Mutating an antibody Fv against a cupin type-2 domain-containing protein

The target is a cupin type-2 domain-containing protein from Pseudomonadota: MKEGKRELRLEGIQSETVMDGADMRARVYTLAAGQRIPWHYHSKIADAFFCLDGPMVVETRAPGAKHLLHAGDRCTVPPMTAHCVYGANDGSCKYLILQGVGEYDNHAVGG

The starting Fv has a heavy chain (HC) and a light chain (LC), each numbered sequentially: VH: EVQLVESGGGLVQPGGSLRLSCAASGFTLSDYLMHWVRQAPGKGLEWVASIFASKSYTSYADSVKGRFTISADTSKNTAYLQMNSLRAEDTAVYYCARELFKGDYGIVIGGMAYWGQGTLVTVSS VL: DIQMTQSPSSLSASVGDRVTITCRASQSNRDGDLAWYQQKPGKAPKLLIYSDDYLLSGVPSRFSGSRSGTDFTLTISSLQPEDFATYYCQQDNLGESYTFGQGTKVELK

Here is the predicted structure of the unmutated complex.
């Protein structure tokens, strides 16, 4: 499986499973300074980001927007929207992500 | 229809104070990052301050820190710029501007998409 | 803060000309975005391009933006009579500050 159904797999990024359901999941990610979730999109599910330790950025394409999140802030990225996640100014960050409702997939894009 | 109407400009002596208002209609002001941008006569644009009222996040240009305060009254859907210790170099048309994207539970940055017509502040003896 | 140096300060052009305006940031800001604004005399600025190269809805497709490192370019592929105006670039620093270039006036030759 080359694209579309591949699990997001990033060496060195700390993740914790909070819950797994039939059609959604919850994870806590910790990004060290300089670490990024690379550009990707999901075809069926949304990502709901909850900042636990920031500031962090969820950057999107189409529309080109930057969601700047401090602890307690959040945003949602709909299906078919390319996005990238990083700590502000290449710092560290920590966030809860809820992914659903539907079948998880991951489509890497350039950038 | 999104509209921004600035008011409160006028002639003031150096060291004086003014409060500018930006009355918003067609959207909920606290959902967007709001900006004050000024333009001295014959000069370019200069950012002054920003506020995201839902979280009380504010930022200021170095040239105005300690003298200007940005605020908002969400019940009146209005942003304010309190300008104290005014100087001749503060003479400008002051614009209120709104970010392109709605911020739900955090700031969203894209560009200053909506602008008022501006209000003139003249600081002169 | 990042300084934005815009060039040229002014130019004269004819209807139909290709016009290129450049902004240079004084230092790299990988995560900062650039916006382009048009301003006509006595009017408020108008957003044309955001996030380096995204054309705002309703802005004609003859306008385009590009980025190469610290150099940013606004291009008008075929100048129209309504495009005679002053153009400003503006870079954000993740909401902490905003810096405008000094402007480029585009005048009828």

All structures and binding effects described here come from calculation rather than experiment.

The first candidate, HC Ile109Phe, is predicted to bind worse than the starting sequence. In CDR-H3, the phenylalanine keeps the backbone hydrogen bond to target Lys66 and adds contact with target Leu68. However, HC Tyr57 loses its hold on target His70 and Asp73, suggesting that the larger ring shifts the fit. The parent sequence is retained.

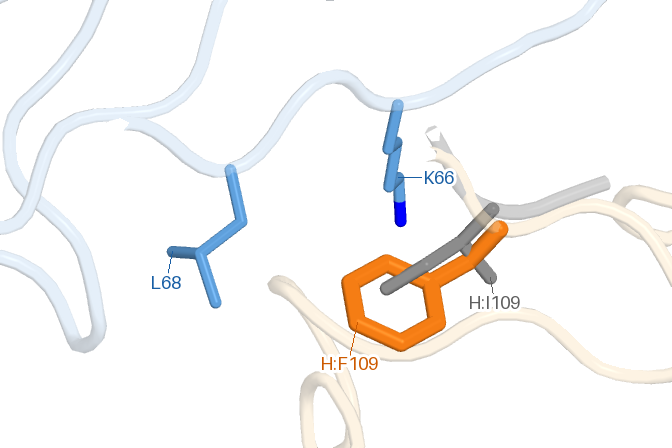
HC Ile109Phe beside target Lys66 and Leu68, with the old side chain gray, the new one orange and target residues blue. Throughout, dashed lines are the polar contacts of just the one model drawn; the text goes by what most predictions agree on, which may be fewer bonds.

HC Tyr105Met + HC Val108Ala + LC Tyr50Leu + LC Tyr54Phe is strongly disfavored by the calculation. HC Met105 and LC Leu50 preserve their predecessors' contacts, but HC Ala108 only grazes target His67. LC Phe54, lacking a hydroxyl, loses the hydrogen bond to the target Ala62 backbone along with contact at target Gly64. Either loss could contribute.

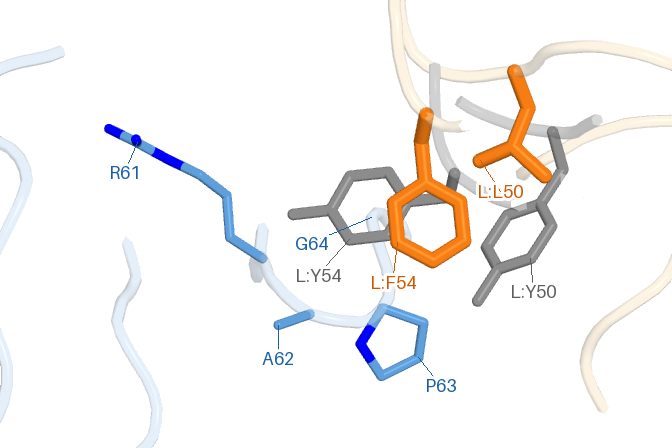
LC Tyr54Phe and LC Tyr50Leu near target Arg61 through Gly64.

With HC Val108Gly alone, predicted binding is greatly reduced. The valine rests against target His67, and without it no reliable bound arrangement emerges. Its branched side chain probably both supplies packing and keeps CDR-H3 extended, whereas glycine leaves the loop flexible.

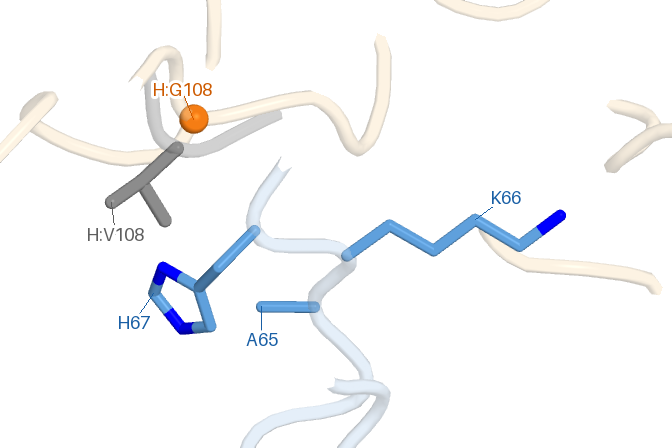
HC Val108Gly near target Ala65, Lys66 and His67.

HC Tyr57Phe + LC Arg30Lys + LC Asp31Pro is predicted to bind worse. HC Phe57 cannot hydrogen-bond to target Asp73 and loses steady contact altogether. In CDR-L1, the salt bridges from LC Arg30 to target Asp90 and from LC Asp31 to target Arg36 disappear, as does the latter's backbone hydrogen bond to target Lys66. The cost cannot be assigned to any one mutation.

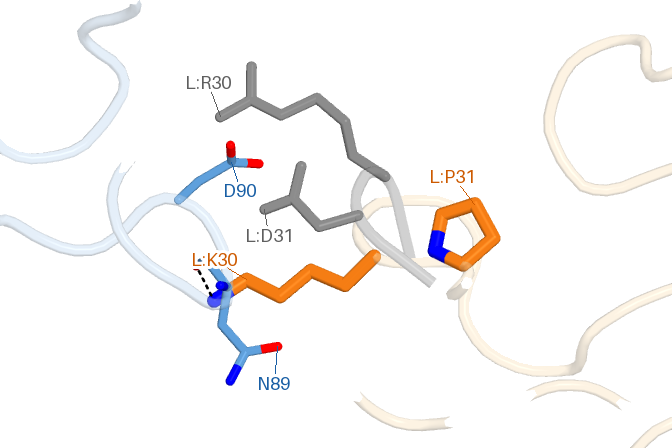
LC Asp31Pro and LC Arg30Lys near target Asn89 and Asp90, with the old binder overlaid on the new pose.

Predicted binding is improved by HC Lys55Arg, which becomes the parent sequence. Both residues form a salt bridge from CDR-H2 to target Asp73, so the contacts alone do not explain the gain. Arginine's flat guanidinium group may meet the carboxylate with better geometry.

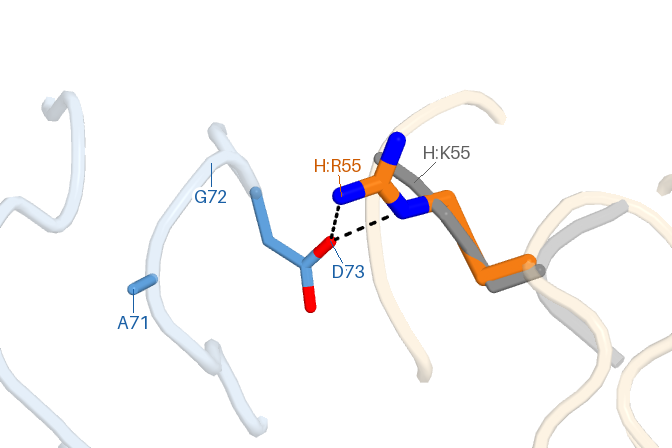
HC Lys55Arg near target Ala71, Gly72 and Asp73.

HC Tyr105Phe + LC Arg30Tyr + LC Asp33Tyr + LC Tyr54Ile is predicted to bind much worse. HC Phe105 maintains the contacts with target Arg74, but LC Tyr30 finds no steady partner. LC Tyr33 trades a salt bridge with target Lys66 for packing there and a hydrogen bond to the target Ala65 backbone. LC Ile54 still touches target Gly64 but cannot hydrogen-bond to target Ala62.

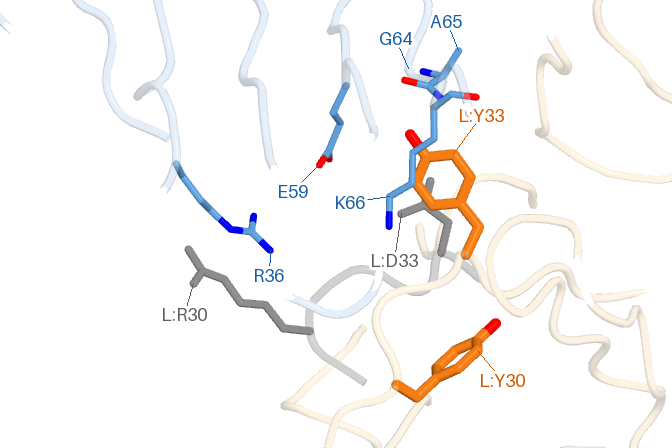
LC Asp33Tyr and LC Arg30Tyr near target Arg36, Glu59, Ala65 and Lys66.

The calculation favors HC Tyr57Arg + HC Tyr105Phe + LC Asp33Ser, and all three mutations enter the parent sequence. HC Arg57 hydrogen-bonds to target His70 and replaces tyrosine's hydrogen bond to target Asp73 with a salt bridge. LC Ser33 gives up the salt bridge to target Lys66 but removes a negative charge near target Glu59, while HC Phe105 behaves like the tyrosine. Better charge matching is a plausible explanation, though no mutation is isolated.

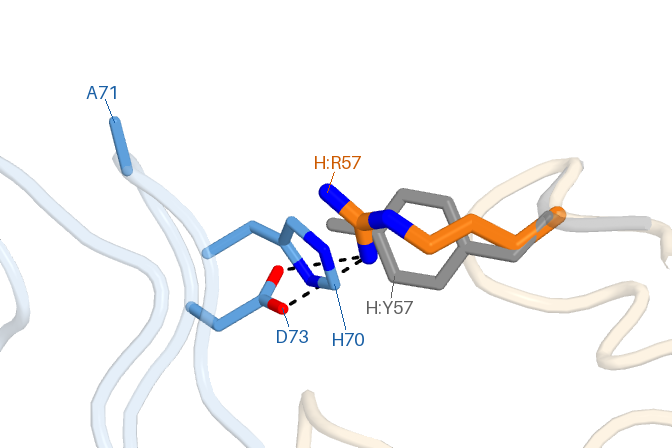
HC Tyr57Arg near target His70, Ala71 and Asp73.

For HC Phe101Ser + HC Gly106Met + LC Tyr50Leu + LC Leu94Gln, predicted binding is sharply reduced. HC Ser101 loses the ring's contact with target Pro63 through Ala65, and LC Gln94 leaves target Val57 while gaining a hydrogen bond to the target Asn89 backbone. HC Met106 reaches target His67, Leu69 and Cys75, and LC Leu50 adds target Pro63. These gains apparently fail to offset the lost nonpolar contacts and a weakened CDR-H2 grip on target Gly72 and Asp73.

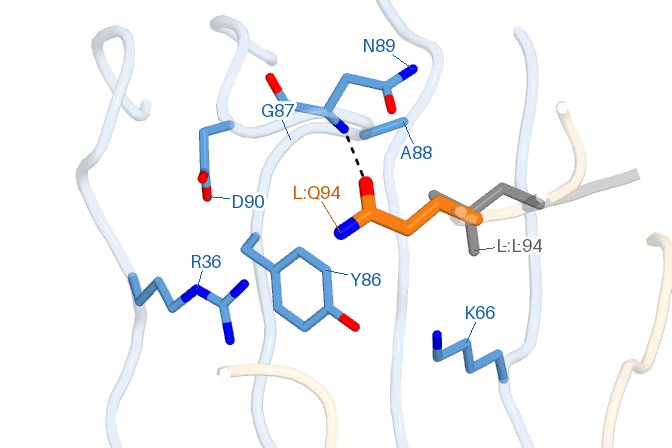
LC Leu94Gln near target Arg36, Lys66 and Tyr86 through Asp90.

HC Arg57Ser + HC Gly106Tyr + LC Arg30Asp + LC Ser51Ile is also strongly disfavored by the calculation. HC Ser57 no longer reaches target His70 or Asp73, LC Asp30 only brushes target Arg36, and LC Ile51 shifts from target Gly64 to Ala65 and Lys66. HC Tyr106 touches a broad patch around target Leu69, but neighboring HC Phe105 loses its backbone hydrogen bond to target Arg74. Bulk in place of the glycine may displace the loop.

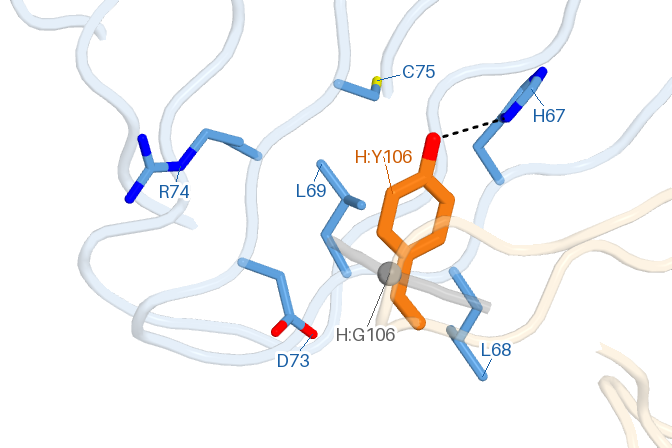
HC Gly106Tyr near target His67 through Leu69 and Asp73 through Cys75.

HC Ile107Leu + HC Ile109Asp + LC Ser33Ile + LC Ser51Asp is predicted to bind far worse, and yields no dependable model of the complex. In the parent sequence, HC Ile107 and Ile109 pair backbone to backbone with target Leu68 and Lys66, while the LC serines sit by target Lys66 and Gly64. Replacing β-branched residues, which suit strands, may upset this pairing, but the cause is unresolved.

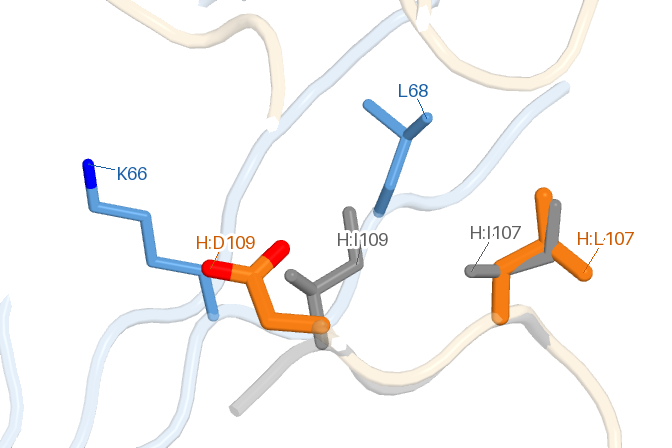
HC Ile107Leu and HC Ile109Asp near target Lys66 and Leu68.

LC Ser51Ile on its own leaves predicted binding essentially unchanged, and the parent sequence stays. This CDR-L2 residue exchanges its hydrogen bond and packing at target Gly64 for contact with target Ala65 and Lys66. The trade seems even, so this mutation alone is unlikely to explain the earlier loss in combination.

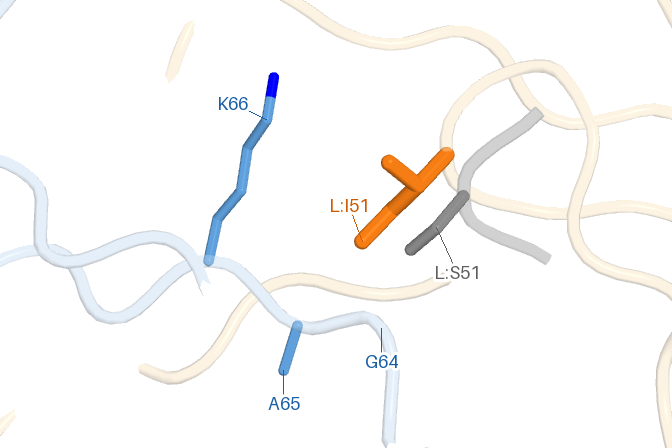
LC Ser51Ile near target Gly64, Ala65 and Lys66.

Predicted binding is also about the same with HC Asp104Asn + HC Phe105Trp + LC Gly95Asp, which is not carried forward. HC Asp104 and LC Gly95 are marginal to the interface, and their replacements make no steady contact. HC Trp105 keeps the backbone hydrogen bond and packing with target Arg74, as tyrosine, methionine and phenylalanine all can.

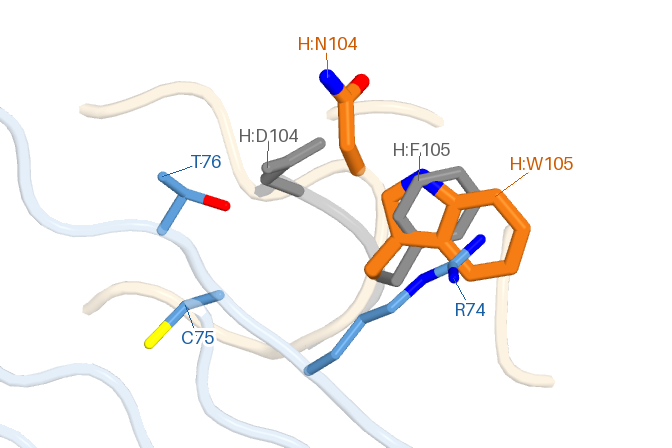
HC Phe105Trp and HC Asp104Asn near target Arg74, Cys75 and Thr76.

LC Asp31Gly makes little difference to predicted binding and is not adopted. It removes the salt bridge to target Arg36, the backbone hydrogen bond to target Lys66 and packing against target Tyr86. It also relieves a like-charge approach to target Asp90, and LC Arg30 gains hydrogen bonds to target Asn89. The effects appear to cancel.

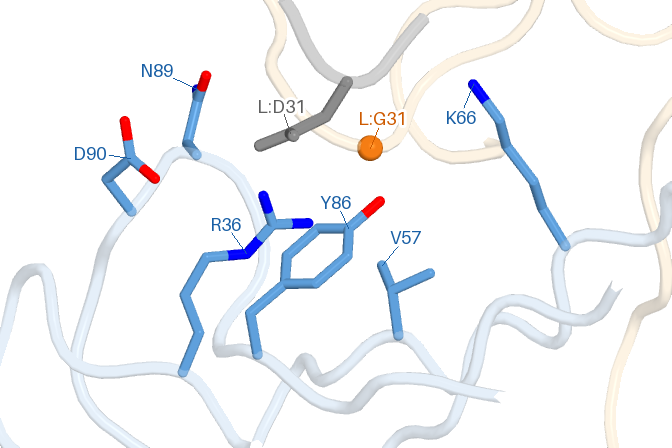
LC Asp31Gly near target Arg36, Val57, Lys66, Tyr86, Asn89 and Asp90.

LC Arg30Gln + LC Asp31Gly + LC Gly32Leu + LC Leu94Val is predicted to bind better and becomes the parent sequence. LC Gln30 removes a positive charge beside target Arg36, lies against target Tyr86 and makes a backbone hydrogen bond to target Asp90. LC Gly31 hydrogen-bonds through its backbone to target Lys66, which LC Leu32 only skims, and LC Val94 retains contact with target Val57. Target Lys66 also gains a hydrogen bond from LC Ser33 and a salt bridge with LC Asp92, although HC Arg57 loses its bridge to target Asp73. Since LC Asp31Gly alone is neutral, the gain presumably requires at least one of the other mutations.

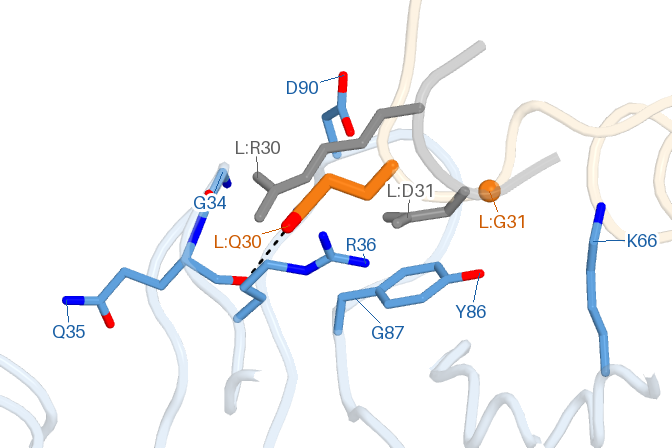
LC Arg30Gln and LC Asp31Gly near target Arg36, Lys66, Tyr86 and Asp90, with the old binder overlaid on the new pose.

HC Arg55Tyr + HC Arg57Asn + LC Gln30Asn + LC Asp92Ile greatly reduces predicted binding. HC Tyr55 and HC Asn57 hydrogen-bond to target Asp73 and His70, respectively, and LC Asn30 adds hydrogen bonds to target Gly34 and Asp90. Yet the salt bridges from HC Arg55 to target Asp73 and from LC Asp92 to target Lys66 are gone. Neutral contacts seem a poor substitute for these charge pairs.

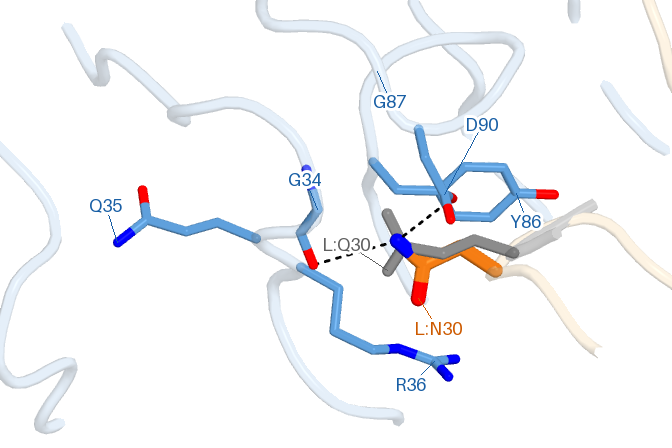
LC Gln30Asn near target Gly34, Arg36, Tyr86 and Asp90.

The best design overall carries HC Lys55Arg + HC Tyr57Arg + HC Tyr105Phe + LC Arg30Gln + LC Asp31Gly + LC Gly32Leu + LC Asp33Ser + LC Leu94Val. It is predicted to bind far better than the starting Fv, with a confidently modelled interface: VH: EVQLVESGGGLVQPGGSLRLSCAASGFTLSDYLMHWVRQAPGKGLEWVASIFASRSRTSYADSVKGRFTISADTSKNTAYLQMNSLRAEDTAVYYCARELFKGDFGIVIGGMAYWGQGTLVTVSS VL: DIQMTQSPSSLSASVGDRVTITCRASQSNQGLSLAWYQQKPGKAPKLLIYSDDYLLSGVPSRFSGSRSGTDFTLTISSLQPEDFATYYCQQDNVGESYTFGQGTKVELK

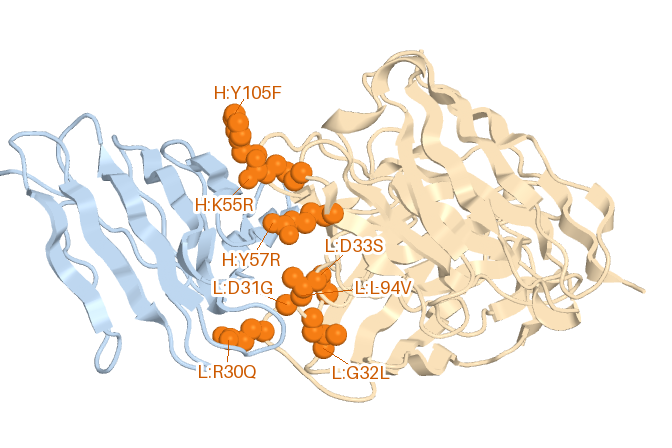
The final complex, with the target pale blue, the binder pale orange and side chains that differ from the start shown as orange spheres.

Against this target, the predictions favor a CDR-H3 that pairs its backbone with target Lys66, Leu68 and Arg74. That means keeping β-branched HC Ile107, Val108 and Ile109, with the valine against target His67, while HC position 105 accepts different aromatic rings. They favor arginine at HC position 55 for target Asp73, and the best design adds HC Arg57 beside target His70 and keeps LC Asp92 opposite target Lys66. Aromatic HC Phe101, LC Tyr50 and LC Tyr54 cover the target surface from Ala62 to Ala65, and a nonpolar residue at LC position 94 meets target Val57. Uncharged residues at LC positions 30 to 33 appear to suit the mixed charges of target Arg36, Glu59, Lys66 and Asp90.

The clearest mutations to avoid are HC Val108Gly and HC Ile109Phe. Bulk at HC position 106, loss of the LC Tyr54 hydroxyl and removal of the salt bridges at HC position 55 and LC position 92 also accompany poorer predicted binding, though only in combination with other mutations.